The target was a Rieske domain-containing protein.

Target sequence: MAEFVKVCKVSDIPQGTGKCVEVAGKAVALFRVDGDIHAIKNLCPHQGGPLADGMMDGKEVLCPWHEWRFDVVSGNSSSVPRARVRTYNVKVEGEDVLLDPE

Starting minibinder: MTEMERLRERMLANLYEVVEENPEVELTERRLRNFLSAVEDLEPDMTDEDIRTYVEAIVESWK

The two are predicted to dock like this:
């Protein structure tokens, strides 16, 4: 059963960059891409580099430590075959961004 | 045994093999924890080649 939790306001997430939020003990990176909000695990598979701080290239984020690329919609990496980070379900209600941490 | 449990065992076996082949690399507790956390995000249908390539990329990133 999905239990969405308010984590921030839509205005807290800038265009083309990320915002890290913490929910249920998990660090989650939020990105605004093409008018939608997407959520992936913030910790890069290497040593937990903060993906929310990475540079965006289209819908991909580059990890700031080793520049591994992750599609923020799917969680899949284009840099390392089959590498990925989990995604999270997110929705917007009014001005609020809600996240299902499960 | 679930598909994810099988993947986890295969990933760990490959990690230990690649680390043994790369003596300049140290498998610390933190690296192992991060590796195991990363494995939980993967799809369980990875082939042996997928697994080896992934693990080699991870160990290379520790250099």

All structures and changes in binding described here were predicted by computation, and none was measured.

## Design 1: S37L+S61F

S37L+S61F was predicted to be strongly deleterious relative to the starting design, which remained the baseline. Binder S37, in helix 2, had hydrogen-bonded to target K41, and binder S61, in the C-terminal loop, to target H46. The variant could not be placed reliably on the target. Trading small hydroxyl groups for hydrophobic bulk may have spoiled either site, or both.

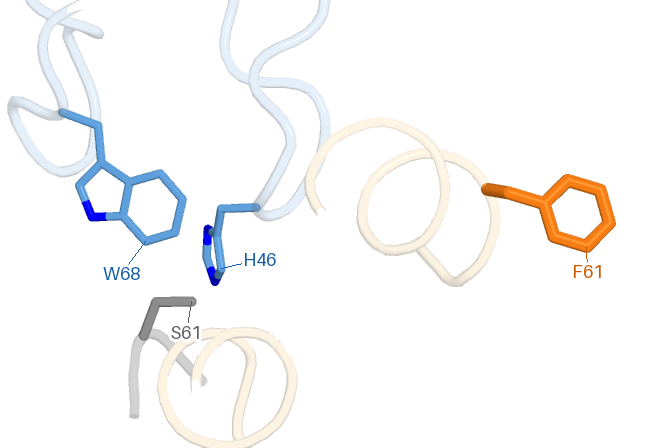
S61F laid onto the earlier design's pose near target H46 and W68, with the old side chain gray, the new one orange and target residues blue. Dashes in these pictures mark polar contacts in a single prediction; a bond that most other predictions lack is treated as absent in the text.

## Design 2: D45W+T53H

D45W+T53H also came out as strongly deleterious in the prediction. Binder D45, in the loop between helices 2 and 3, had formed a salt bridge with target R82, while T53 in helix 3 lay against target P81. No dependable binding mode emerged. Tryptophan cannot supply the lost charge, a plausible cost, though the histidine may have contributed.

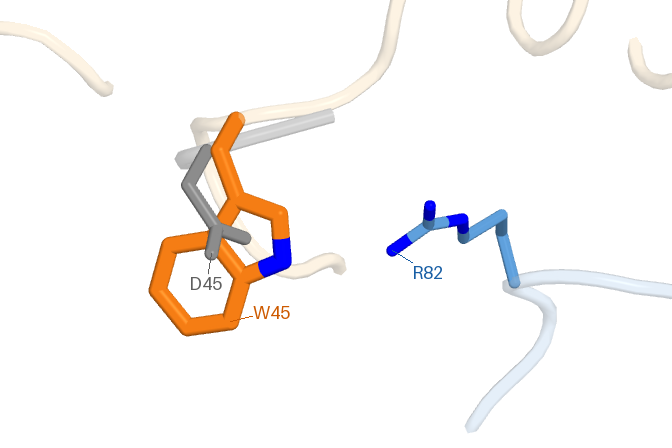
D45W shown with target R82.

## Design 3: N34I

N34I was predicted to be beneficial and became the baseline. The helix 2 asparagine had hydrogen-bonded to the backbone of target P45; isoleucine instead rested against target Q47 and G48, and binder S61 gained a hydrogen bond to Q47. Nonpolar packing along this target loop was apparently worth more than the original polar contact.

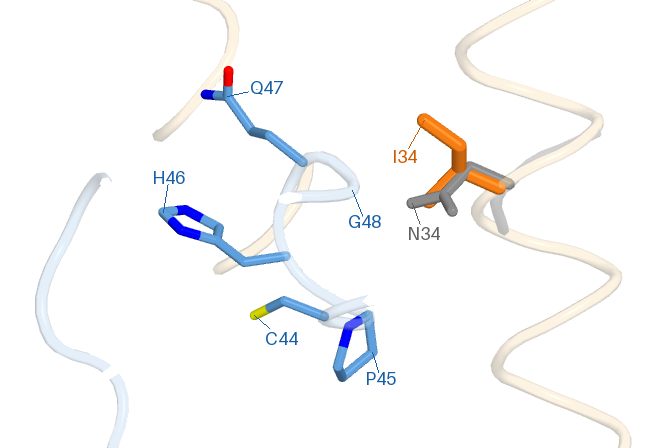
N34I beside the target loop from C44 to G48.

## Design 4: I58F

For I58F, the predicted effect was strongly deleterious. The isoleucine in helix 3 had contacted target H46 and W68, whereas phenylalanine met target P45 and H46. Losing W68, or accommodating a rigid ring, may have been costly in this sequence context.

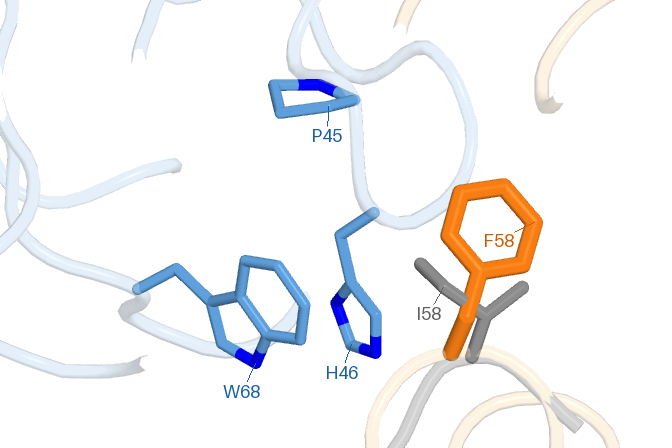
I58F with target P45, H46 and W68.

## Design 5: S37Y+E43W

S37Y+E43W was predicted to be highly deleterious. Tyrosine kept the backbone hydrogen bond to target K41 but lost serine's other hydrogen bond to it. In the binder's connecting loop, tryptophan gave up E43's salt bridge with target R82 and leaned on target R84. Binder L42 also lost target A83, and S61 its hydrogen bond to target Q47. Aromatic bulk seemed a poor exchange for these polar interactions.

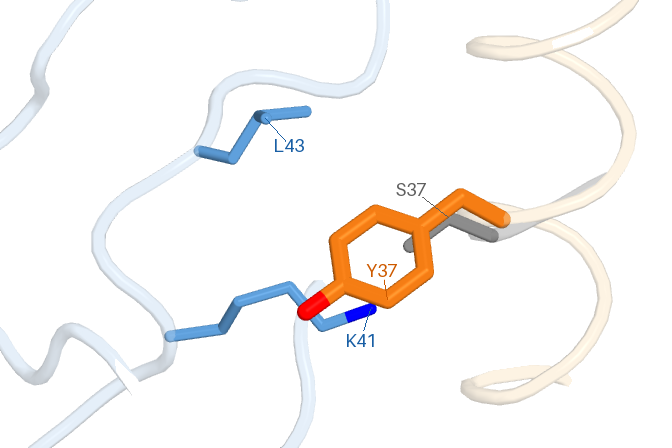
S37Y near target K41 and L43.

## Design 6: D50L+S61D

The prediction for D50L+S61D was deleterious. Leucine in helix 3 still touched target R82 but could not preserve the salt bridge. Binder D61 retained a hydrogen bond to target H46 and reached H66, while keeping only the backbone hydrogen bond to Q47. Contact between binder L42 and target A83 disappeared. Either replacement could have been responsible.

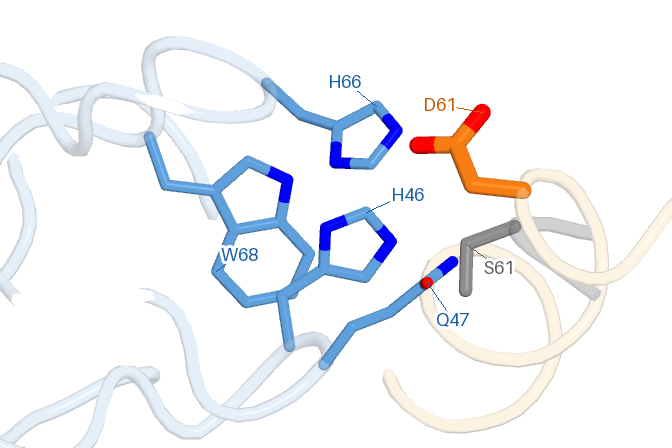
S61D among target H46, Q47, H66 and W68.

## Design 7: D41N

D41N alone was predicted to be severely deleterious. Binder D41, in helix 2, had formed a salt bridge with target K41, made backbone-mediated hydrogen bonds with R84 and R86, and lain against V85. With asparagine, the binder's placement became uncertain. Because the two side chains are nearly the same size, the result pointed to the carboxylate's charge and hydrogen bonding as an anchor.

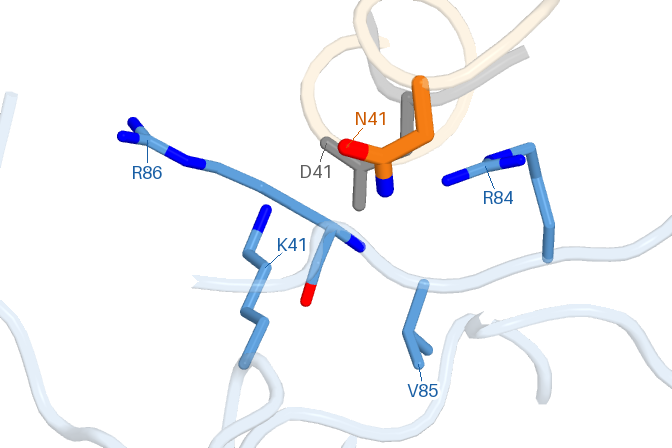
Binder D41N with target K41, R84, V85 and R86.

## Design 8: E43D+S61I

E43D+S61I was computed to be deleterious. The shorter acid kept its salt bridge with target R82. Isoleucine contacted target H46, Q47, H66 and W68, but serine's hydrogen bonds to H46 and Q47 were gone. Broader packing may not have repaid that loss, although shortening the acid could also have mattered.

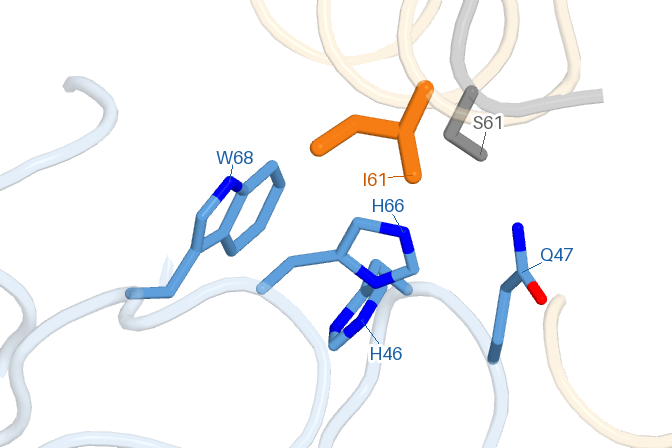
S61I with target H46, Q47, H66 and W68.

## Design 9: D45S+D50S

A strongly deleterious effect was predicted for D45S+D50S. Both binder aspartates had formed salt bridges with target R82, and without them no trustworthy arrangement of the complex was found. Serine is short and uncharged, which suggested that binder E43 was not enough by itself to hold this arginine.

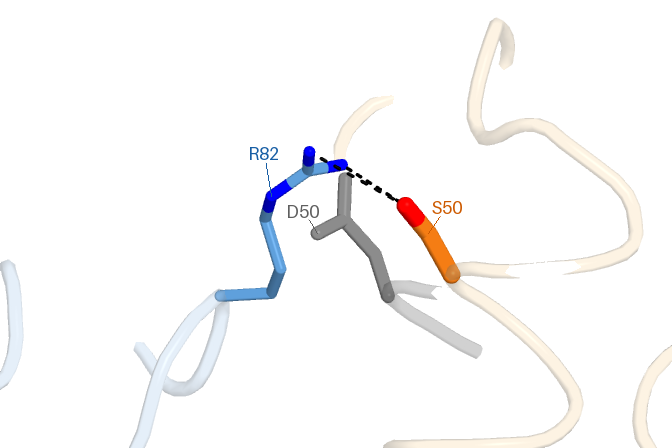
D50S shown with target R82.

## Design 10: D50E+W62Y

D50E+W62Y was predicted to be beneficial, and both replacements joined N34I in the baseline. Glutamate preserved the packing and salt bridge with target R82, while tyrosine, like the tryptophan before it in the C-terminal loop, only grazed target Q47. Binder I58 lost contact with target W68. The longer acid might have reached R82 more comfortably, but the contacts did not explain the gain.

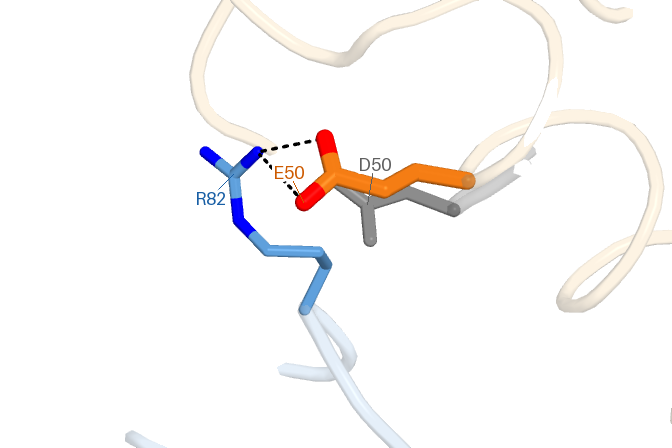
D50E beside target R82.

## Design 11: E50F+I58L

Against the new baseline, E50F+I58L was predicted to be strongly deleterious. Phenylalanine stayed against target R82 without a salt bridge, and leucine contacted target H46 as isoleucine had. Binder I34 picked up target P45, while S61 stopped packing against target Q47. The missing charge was the likelier cause, though it was not isolated.

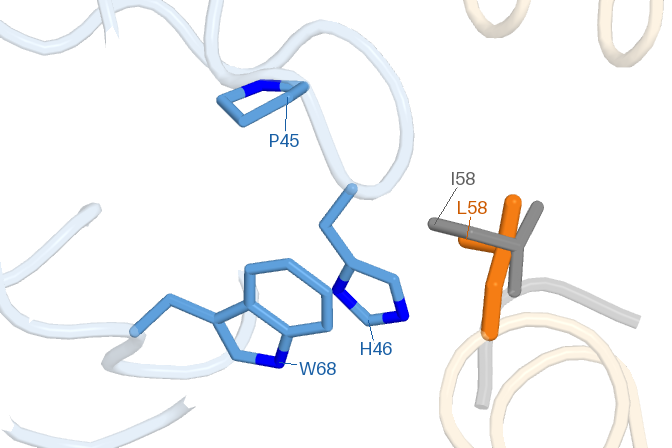
I58L near target P45, H46 and W68.

## Design 12: E43P

On its own, E43P was deleterious in the prediction. Proline lay against target R82 and R84 in place of the salt bridge to R82, and binder I58 regained target W68. The extra packing apparently did not offset losing the charge or constraining the loop.

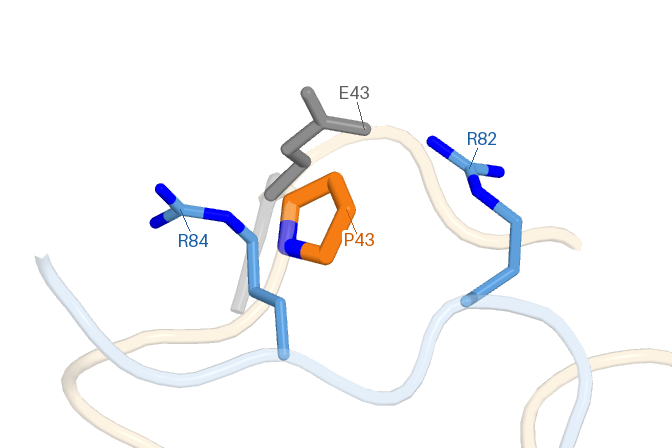
E43P with target R82 and R84.

## Design 13: E50W+Y54W

E50W+Y54W was predicted to be highly deleterious. In helix 3, E50 had paired with target R82 and Y54 had rested on target A83. The variant's position could not be established with confidence. Two indole rings a helical turn apart may have crowded this surface, besides removing an acid.

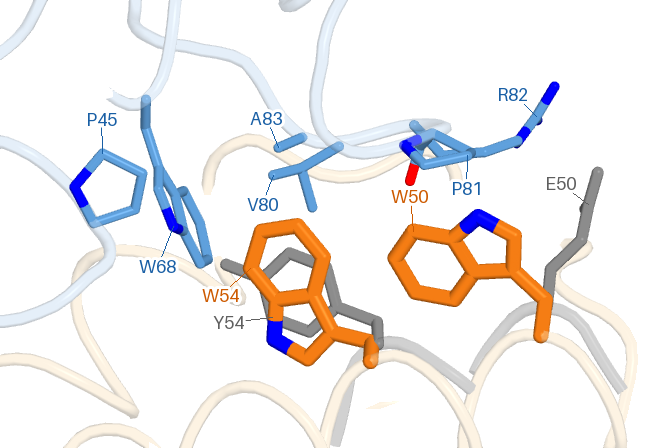
E50W+Y54W with target P45, W68 and V80 through A83.

## Design 14: A38G+E43P

A38G+E43P was predicted to be roughly neutral, so the baseline stood. Alanine in helix 2 had sat against target P45; glycine only brushed P45 and K41. Proline again traded the salt bridge for contact with target R82 and R84. Binder Y54, A57 and Y62 gained contacts with target V80, W68 and Q47, respectively, while binder D41 lost its packing against K41. Since E43P alone was deleterious, glycine may have allowed a compensating shift.

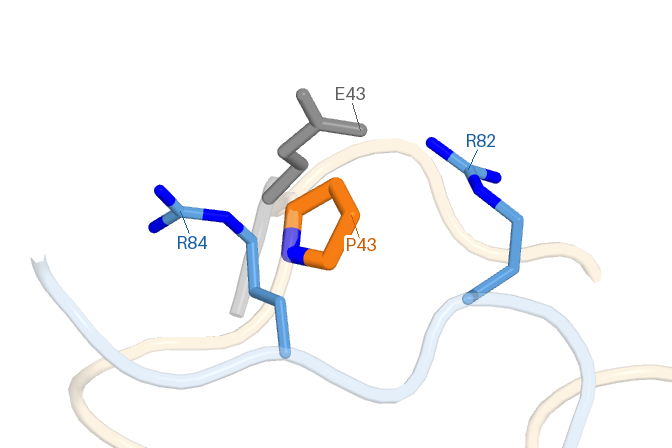
The E43P replacement of A38G+E43P, near target R82 and R84.

## Design 15: E43P+M46L

For E43P+M46L, the prediction was strongly deleterious. Proline removed the salt bridge and this time scarcely reached target R82 and R84. Leucine, in the same binder loop, kept methionine's contact with R82, while binder S61 no longer packed against target Q47. The branched side chain may have made the proline harder for the loop to accommodate.

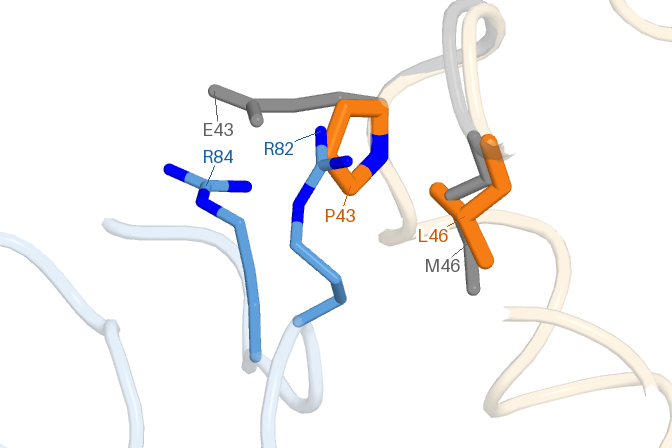
E43P+M46L beside target R82 and R84.

## Design 16: S37D+I58F

S37D+I58F was predicted to be beneficial and was carried forward. Aspartate replaced serine's hydrogen bonds to target K41 with a salt bridge. Phenylalanine kept the contact with target H46 and added a backbone hydrogen bond to it. Binder I34 shifted from target G48 to P45, and binder T53 and A57 gained target P81 and W68, while binder D41 and S61 lost packing against K41 and H46. Since I58F alone had been strongly deleterious, the new charge pair was a tempting explanation. However, that earlier baseline lacked D50E+W62Y, and S37D was never tried alone.

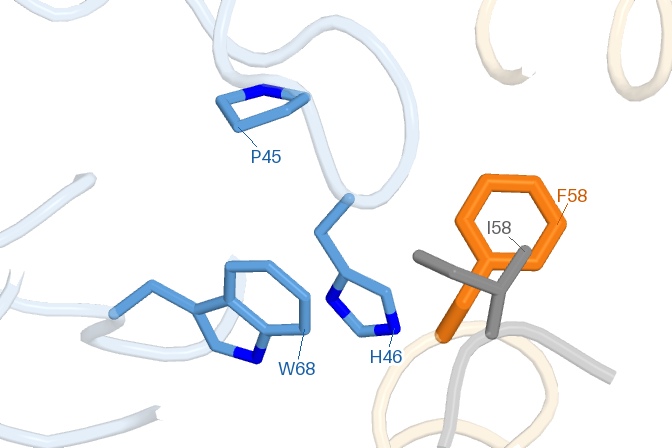
The I58F replacement of S37D+I58F, with target P45, H46 and W68.

## The final design

The best design overall was design 16, carrying N34I+S37D+D50E+I58F+W62Y. Together, these replacements were predicted to be strongly beneficial relative to the start.

Final sequence: MTEMERLRERMLANLYEVVEENPEVELTERRLRIFLDAVEDLEPDMTDEEIRTYVEAFVESYK

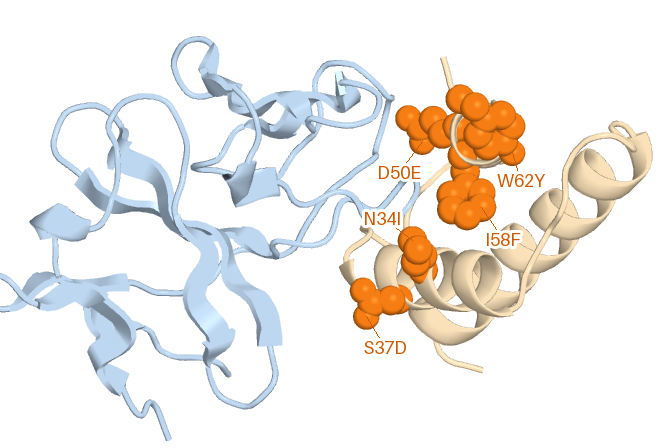
The whole final complex, with the target pale blue, the binder pale orange and side chains that differ from the start as orange spheres.

## What the target wanted

Above all, the predictions favored acids facing the target's basic residues. Binder D37 and D41 paired with target K41, with D41 also tying into the backbone at R84 and R86; even asparagine failed to substitute for D41. Binder E43, D45 and E50 surrounded target R82, with M46 lying against it.

Alongside these charges, the predictions favored fitted nonpolar contacts: isoleucine at binder position 34 against target P45 and Q47, L42 and Y54 against target A83, and a small A57 against target W68 and V80. Phenylalanine at binder position 58, beside target H46, depended on context. At position 61, serine was never bettered, although its alternatives all came with a second replacement.

The main things to avoid were removing interface acids and replacing small hydrogen-bonding residues at positions 37 and 61 with hydrophobic bulk. Every design that removed one of those acids was predicted to be deleterious except A38G+E43P, which was only neutral.